User: How does a binder grip a surface where oily and aromatic side chains lie among charged ones? The target is NrdH-redoxin, and the binder is a nanobody.

Target: MPAPRLTLLGKPGCHLCDDARAVVLEVAGERGLELEERDILQDPELLDRYAEEIPVLLIDDRVHTIWRVDPERLRRALDEREASA

Starting nanobody: EVQLVESGGGLVQPGGSLTLSCAASGFTFTPEYLAWYRQAPGKKRELVAGIDIGGNTKYMDSVKGRFTISRDNAKNSVYLQMNSLRAEDTAVYYCATILPGTIPTGGRGVFSLWGQGTLVTVSS

The two are predicted to dock like this:
Amino acid sequence: MPAPRLTLLGKPGCHLCDDARAVVLEVAGERGLELEERDILQDPELLDRYAEEIPVLLIDDRVHTIWRVDPERLRRALDEREASA
Amino acid sequence: EVQLVESGGGLVQPGGSLTLSCAASGFTFTPEYLAWYRQAPGKKRELVAGIDIGGNTKYMDSVKGRFTISRDNAKNSVYLQMNSLRAEDTAVYYCATILPGTIPTGGRGVFSLWGQGTLVTVSS
Repeated sequence: MPAPRLTLLGKPGCHLCDDARAVVLEVAGERGLELEERDILQDPELLDRYAEEIPVLLIDDRVHTIWRVDPERLRRALDEREASA
Repeated sequence: EVQLVESGGGLVQPGGSLTLSCAASGFTFTPEYLAWYRQAPGKKRELVAGIDIGGNTKYMDSVKGRFTISRDNAKNSVYLQMNSLRAEDTAVYYCATILPGTIPTGGRGVFSLWGQGTLVTVSS
């Protein structure tokens, strides 16, 4: 089974993005998972699509949450993915 | 089948107030995210306010302090109370949600289901 892919879309200087990163890194660290971060300012297509919704957390390229990350909800989503495997 | 239906738009004078409503019908679950977007003629669609299932909110800067988003999870409804309206608030207002399992591919961000819109005109 491949590990879940965690992707956080955000930008530098975004306070909500910093808060989300801290939560995601905590939960990912508990499970030995890596976090891929994407700076939407580095990609005009991403900026055009997500500027108003960041931070966006994707699990396996599907939207898990936007704006804020709840650690318990993230843990449940990861648990449910593992149980489906 | 799931759909979002907006109501409450109309003509209002500057400084006036309106309440927009959006009913989610056909849902067998409580939507995680509900949001109001608006689009003025010739302009790009923009997020006005959003609210998650837990009641946490987000507002665009120009509406903070004037607009309040709220939701009634028992009715699967979201509301936008608009106060101190200005001419620049004139737009079609859309209700939107993120359906479970959404893959954000395409040019509209993460919100995957949209209503038909309700027109708000702020003019003397």

Expert: It has to cover nonpolar surface while leaving charged groups with partners or access to water. Structures and outcomes here are all computer predictions, with nothing measured in a lab. Numbering runs sequentially along each chain and follows no antibody scheme.

User: What do F29Y in CDR1 and P104L in CDR3 do?

Expert: The pair ranks higher and becomes the current lead. Position 29 has no stable target contact either way. L104 keeps proline's contacts with target Y50, L58 and V63 but loses its backbone hydrogen bond to Y50, while binder K44, G107 and R108 gain hydrogen bonds. Neither mutation can be credited alone.

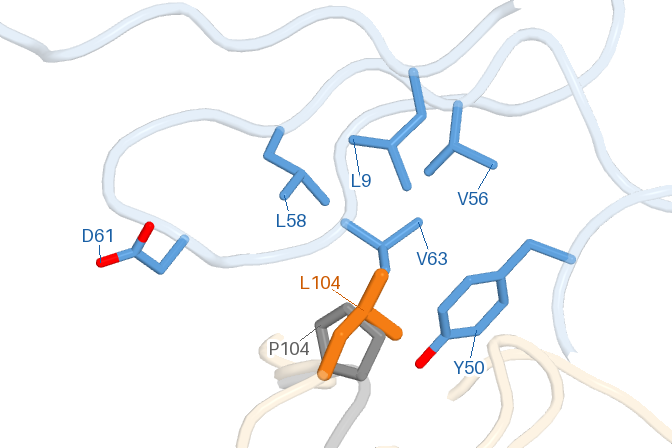
P104L, old side chain gray and new orange, with target residues including Y50, L58 and V63 in blue. These views use one predicted model apiece and draw its polar contacts as dashes; the text follows the consensus of the predictions, so the two can differ.

User: And Y33H, in CDR1?

Expert: It is expected to help and is carried forward. Histidine still lies against target T65, I66 and W67 and bonds to the I66 backbone, though tyrosine's hydrogen bond to T65 is absent in this round. The smaller ring may fit more comfortably.

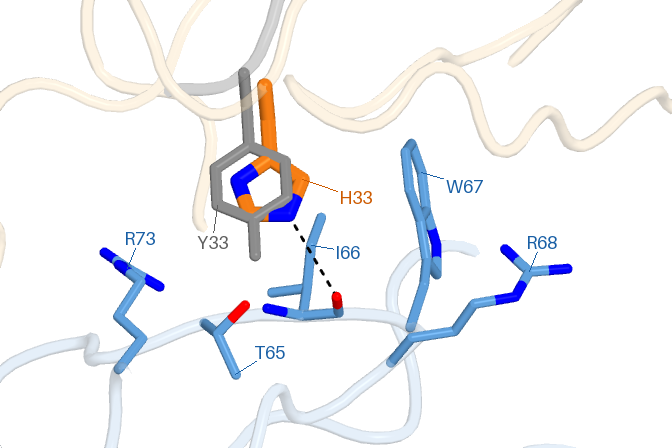
Y33H beside target T65, I66 and W67.

User: What about T102F in CDR3?

Expert: It ranks lower, so threonine stays. The backbone hydrogen bond with target V63 survives, but threonine's packing against that residue is lost. A new backbone bond between binder L104 and target D61 apparently does not compensate.

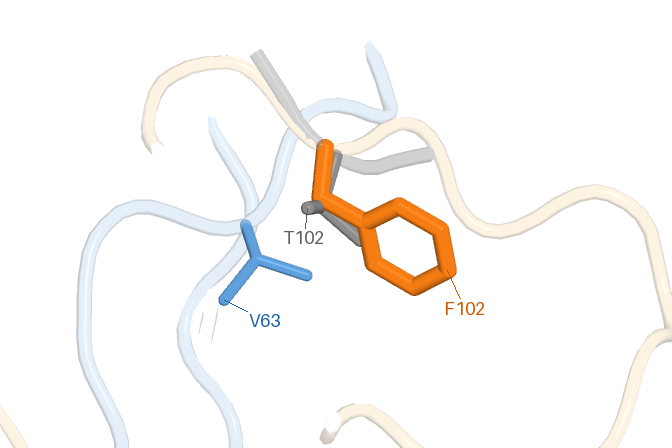
T102F beside target V63.

User: Suppose G50W in CDR2 comes with G109R in CDR3?

Expert: Together they are expected to hurt. R109 forms a salt bridge with target E53 but approaches the like-charged R49. Binder W50 reaches target I66 and W67, while binder H33 loses its hold on both. Either repulsion or crowding could be responsible.

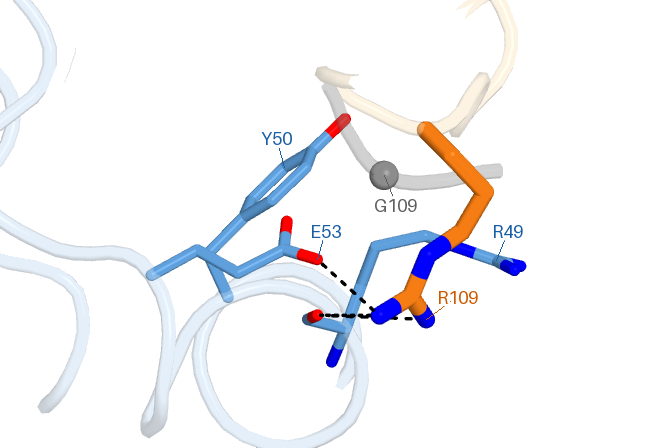
G109R with target R49, Y50 and E53.

User: How does F111Y in CDR3 fare?

Expert: It ranks far lower. The ring still meets target E53 and I66 but leaves W67, and binder L47 and G107 lose backbone hydrogen bonds. Tyrosine adds only a hydroxyl, which suggests a snug site that poorly accommodates an extra polar group.

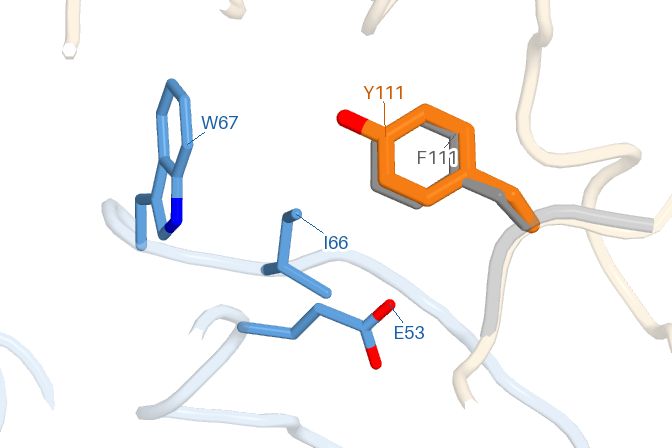
F111Y with target E53, I66 and W67.

User: And L104R with G107L, both in CDR3?

Expert: This variant ranks below the current lead. R104 gives up leucine's contacts with target Y50, L58 and V63 and sits near target R38, another positive charge. L107 loses glycine's backbone bond to target R49. Losing the nonpolar contacts is a plausible cause, though this round does not isolate it.

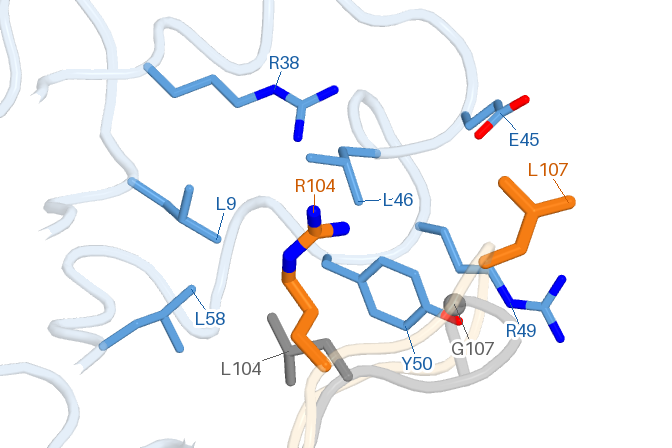
L104R and G107L with target R38, R49, Y50 and L58.

User: What comes of E32D in CDR1 plus R108W in CDR3?

Expert: The ranking is about level, and neither is kept. The shorter D32 retains the salt bridge to target R73, though it no longer rests against it. Position 108 only grazes the target with either side chain, which may explain the tolerance.

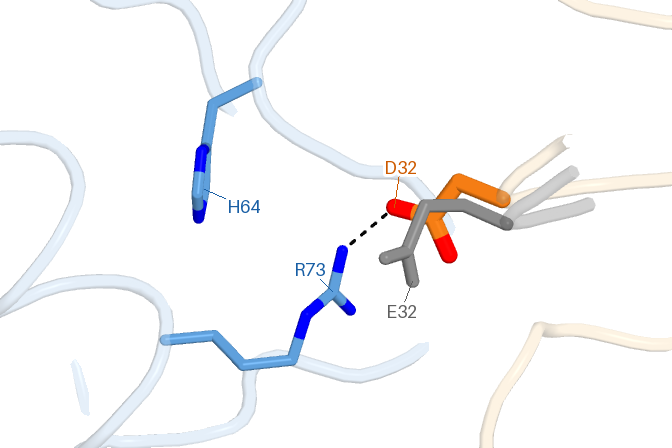
E32D near target H64 and R73.

User: What if H33W is paired with G50I?

Expert: That is expected to hurt badly. W33 loses histidine's hydrogen bond to the target I66 backbone and its contact with W67. I50 now presses against target W67, while binder F111 loses that residue and binder N56 loses target R68. The combined bulk may push neighbours out of place.

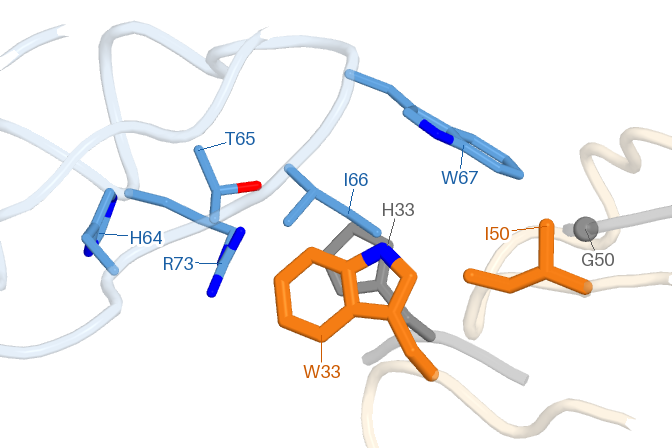
H33W and G50I with target T65, I66 and W67.

User: How about L104E alone?

Expert: It ranks lower. Glutamate hydrogen-bonds to target Y50 and gains a backbone bond with D61, but loses leucine's contact with V63. Placing a charge on this oily patch probably costs more than the new bonds return.

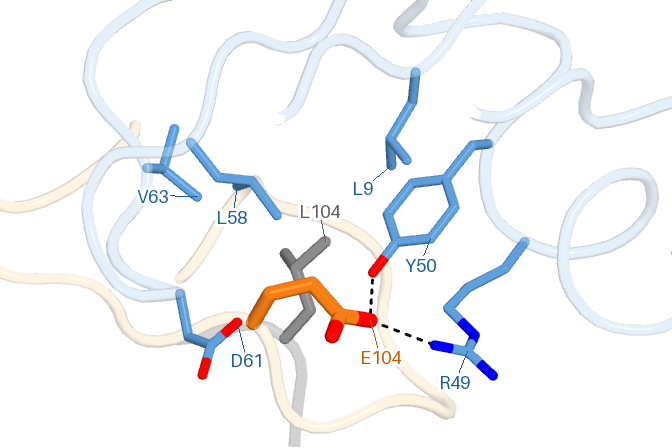
L104E with target Y50, L58, D61 and V63.

User: And E32L together with G50P?

Expert: The pair ranks far lower. No reliable binding arrangement is predicted, so the new contacts cannot be read. Leucine cannot keep the salt bridge to target R73, and proline might distort the binder's strand, but both explanations are inferences.

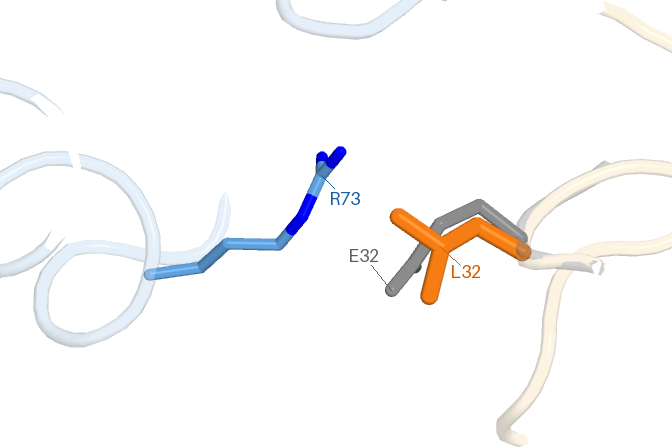
E32L near target R73, with the variant overlaid on the earlier design's pose.

User: What do I51R and K58A do in CDR2?

Expert: They are expected to hurt. Position 51 only brushes target W67 before and after. A58 still touches W67 but lacks lysine's hydrogen bond to the target E52 backbone. That loss may matter, as may arginine's effect on the nanobody's own fold.

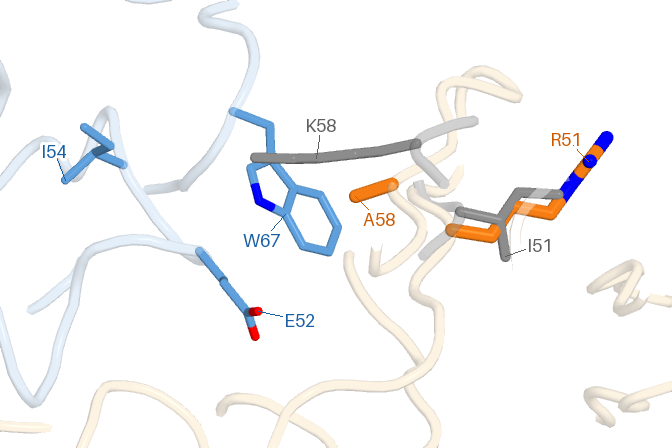
K58A and I51R with target E52, I54 and W67.

User: And I103P in CDR3?

Expert: Proline ranks lower. Isoleucine lies along target R62, which proline hardly reaches. Binder L104 trades target V63 for L9 and D61, and binder G107 loses its bond to target R49, suggesting that the loop changes shape.

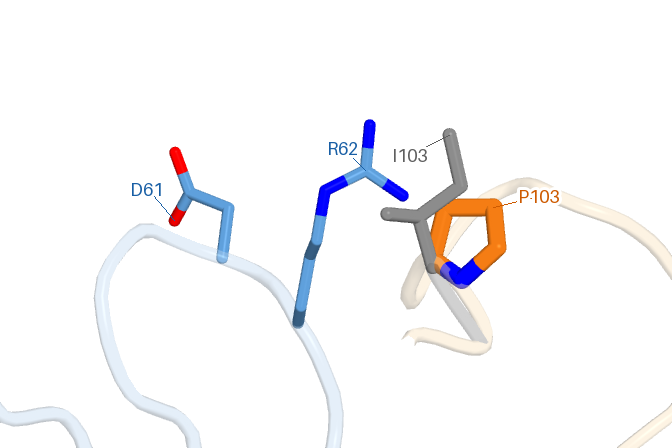
I103P beside target D61 and R62.

User: What happens with G107Y?

Expert: The ranking is essentially unchanged, and the current lead stays. Glycine's backbone bond to target R49 gives way to a glancing contact, so that bond appears dispensable.

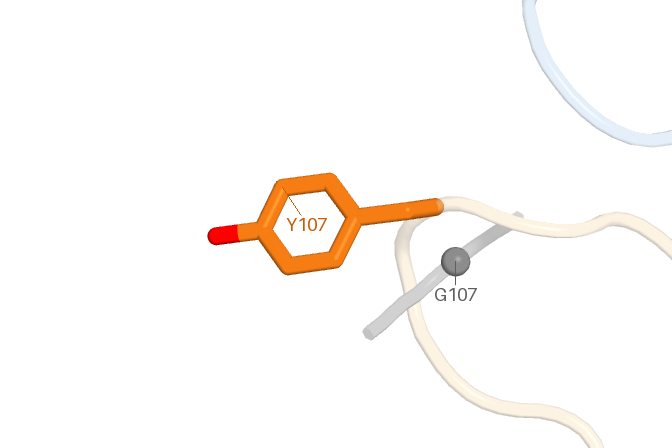
G107Y, with the old binder overlaid on the new pose and no target residue near enough to draw.

User: What about G50M by itself?

Expert: It ranks far below the current lead. Glycine scarcely meets target W67, whereas methionine contacts both I66 and W67. Meanwhile binder H33 loses its packing against target T65 and W67, and binder L47 its backbone bond to target E52. A side chain here seems to disrupt more useful contacts than it adds.

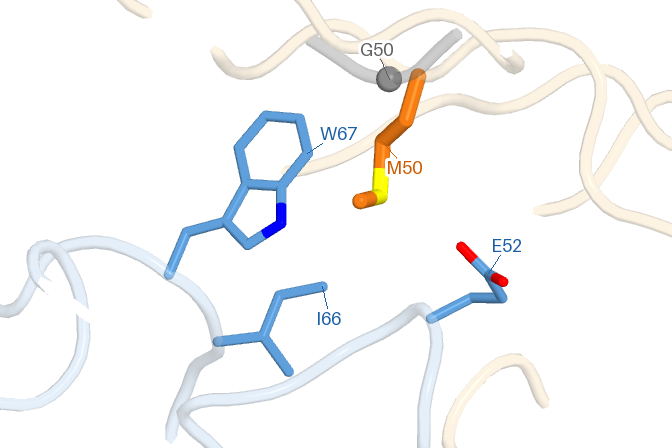
G50M with target E52, I66 and W67.

User: And N56F in CDR2 with G107M?

Expert: These are expected to help, and both join the current lead. F56 keeps asparagine's contact with target R68 and adds L16 and W67, suitable partners for an aromatic ring. M107 loses the backbone bond to target R49, but binder R108 and G109 gain hydrogen bonds to target D48 and R49, respectively. Either mutation, or both, could account for the gain.

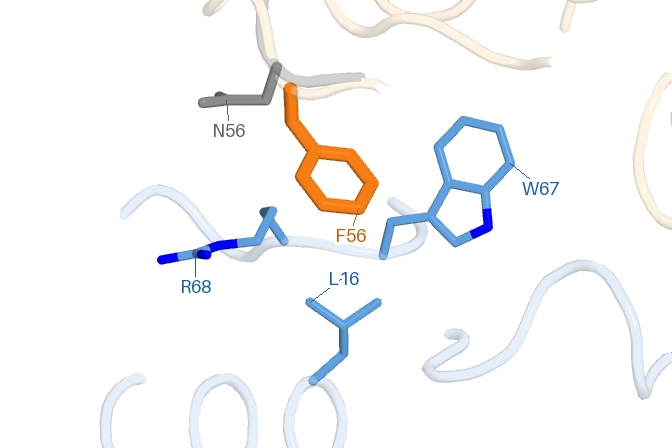
N56F with target L16, W67 and R68.

User: What do G50Y and L104P do together?

Expert: They rank far lower. The new tyrosine settles against target I66 and W67, while binder H33 loses the hydrogen bonds to target T65 and I66 that it makes in the current lead. P104 gives up leucine's contacts with target Y50, L58 and V63. Both regions are disturbed, so the cause may be shared.

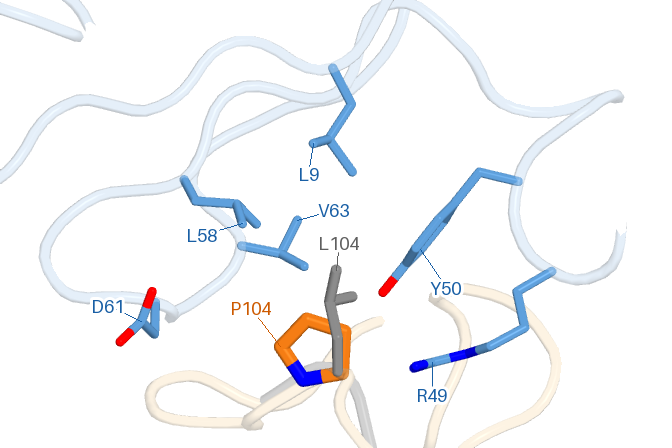
L104P with target R49, Y50, L58 and V63.

User: Which design ranks highest overall?

Expert: The one carrying F29Y, Y33H, N56F, P104L and G107M. It ranks far above the start, and its interface is predicted with confidence.

Its sequence: EVQLVESGGGLVQPGGSLTLSCAASGFTYTPEHLAWYRQAPGKKRELVAGIDIGGFTKYMDSVKGRFTISRDNAKNSVYLQMNSLRAEDTAVYYCATILPGTILTGMRGVFSLWGQGTLVTVSS

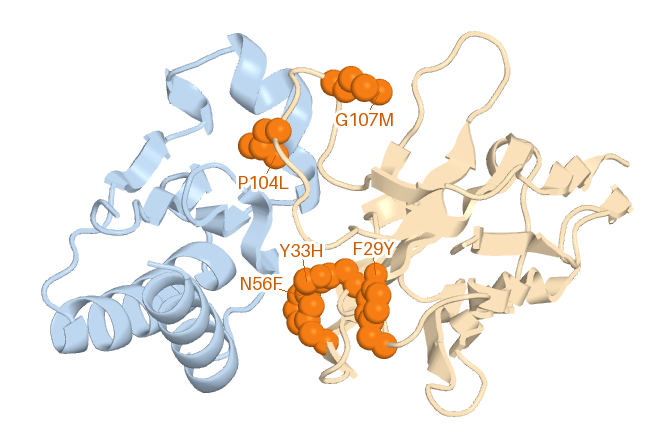
The whole final complex, target pale blue and binder pale orange, with side chains that differ from the start as orange spheres.

User: So what does this target want from a binder?

Expert: The predictions favor a nonpolar centre, with binder I98, L104, V110 and F111 covering target Y50, L58, V63, I66 and W67. They prefer histidine at binder position 33, threonine at 102, isoleucine at 103 and phenylalanine at 111. An aromatic ring at 56 also looks suitable, though it appears only in a paired mutation.

Around that centre, the modelled interface pairs an acid at binder position 32 with target R73, binder K44 and R108 with target D48, binder Y37 with target E53, and binder K58 with the target E52 backbone. Binder positions 107 and 108 seem more forgiving of substitution.

The predictions also favor leaving binder position 50 as glycine, since every variant replacing it ranks lower. They argue against a charge at 104, proline at 103 and a hydroxyl on the ring at 111, and against added bulk that displaces neighbouring contacts.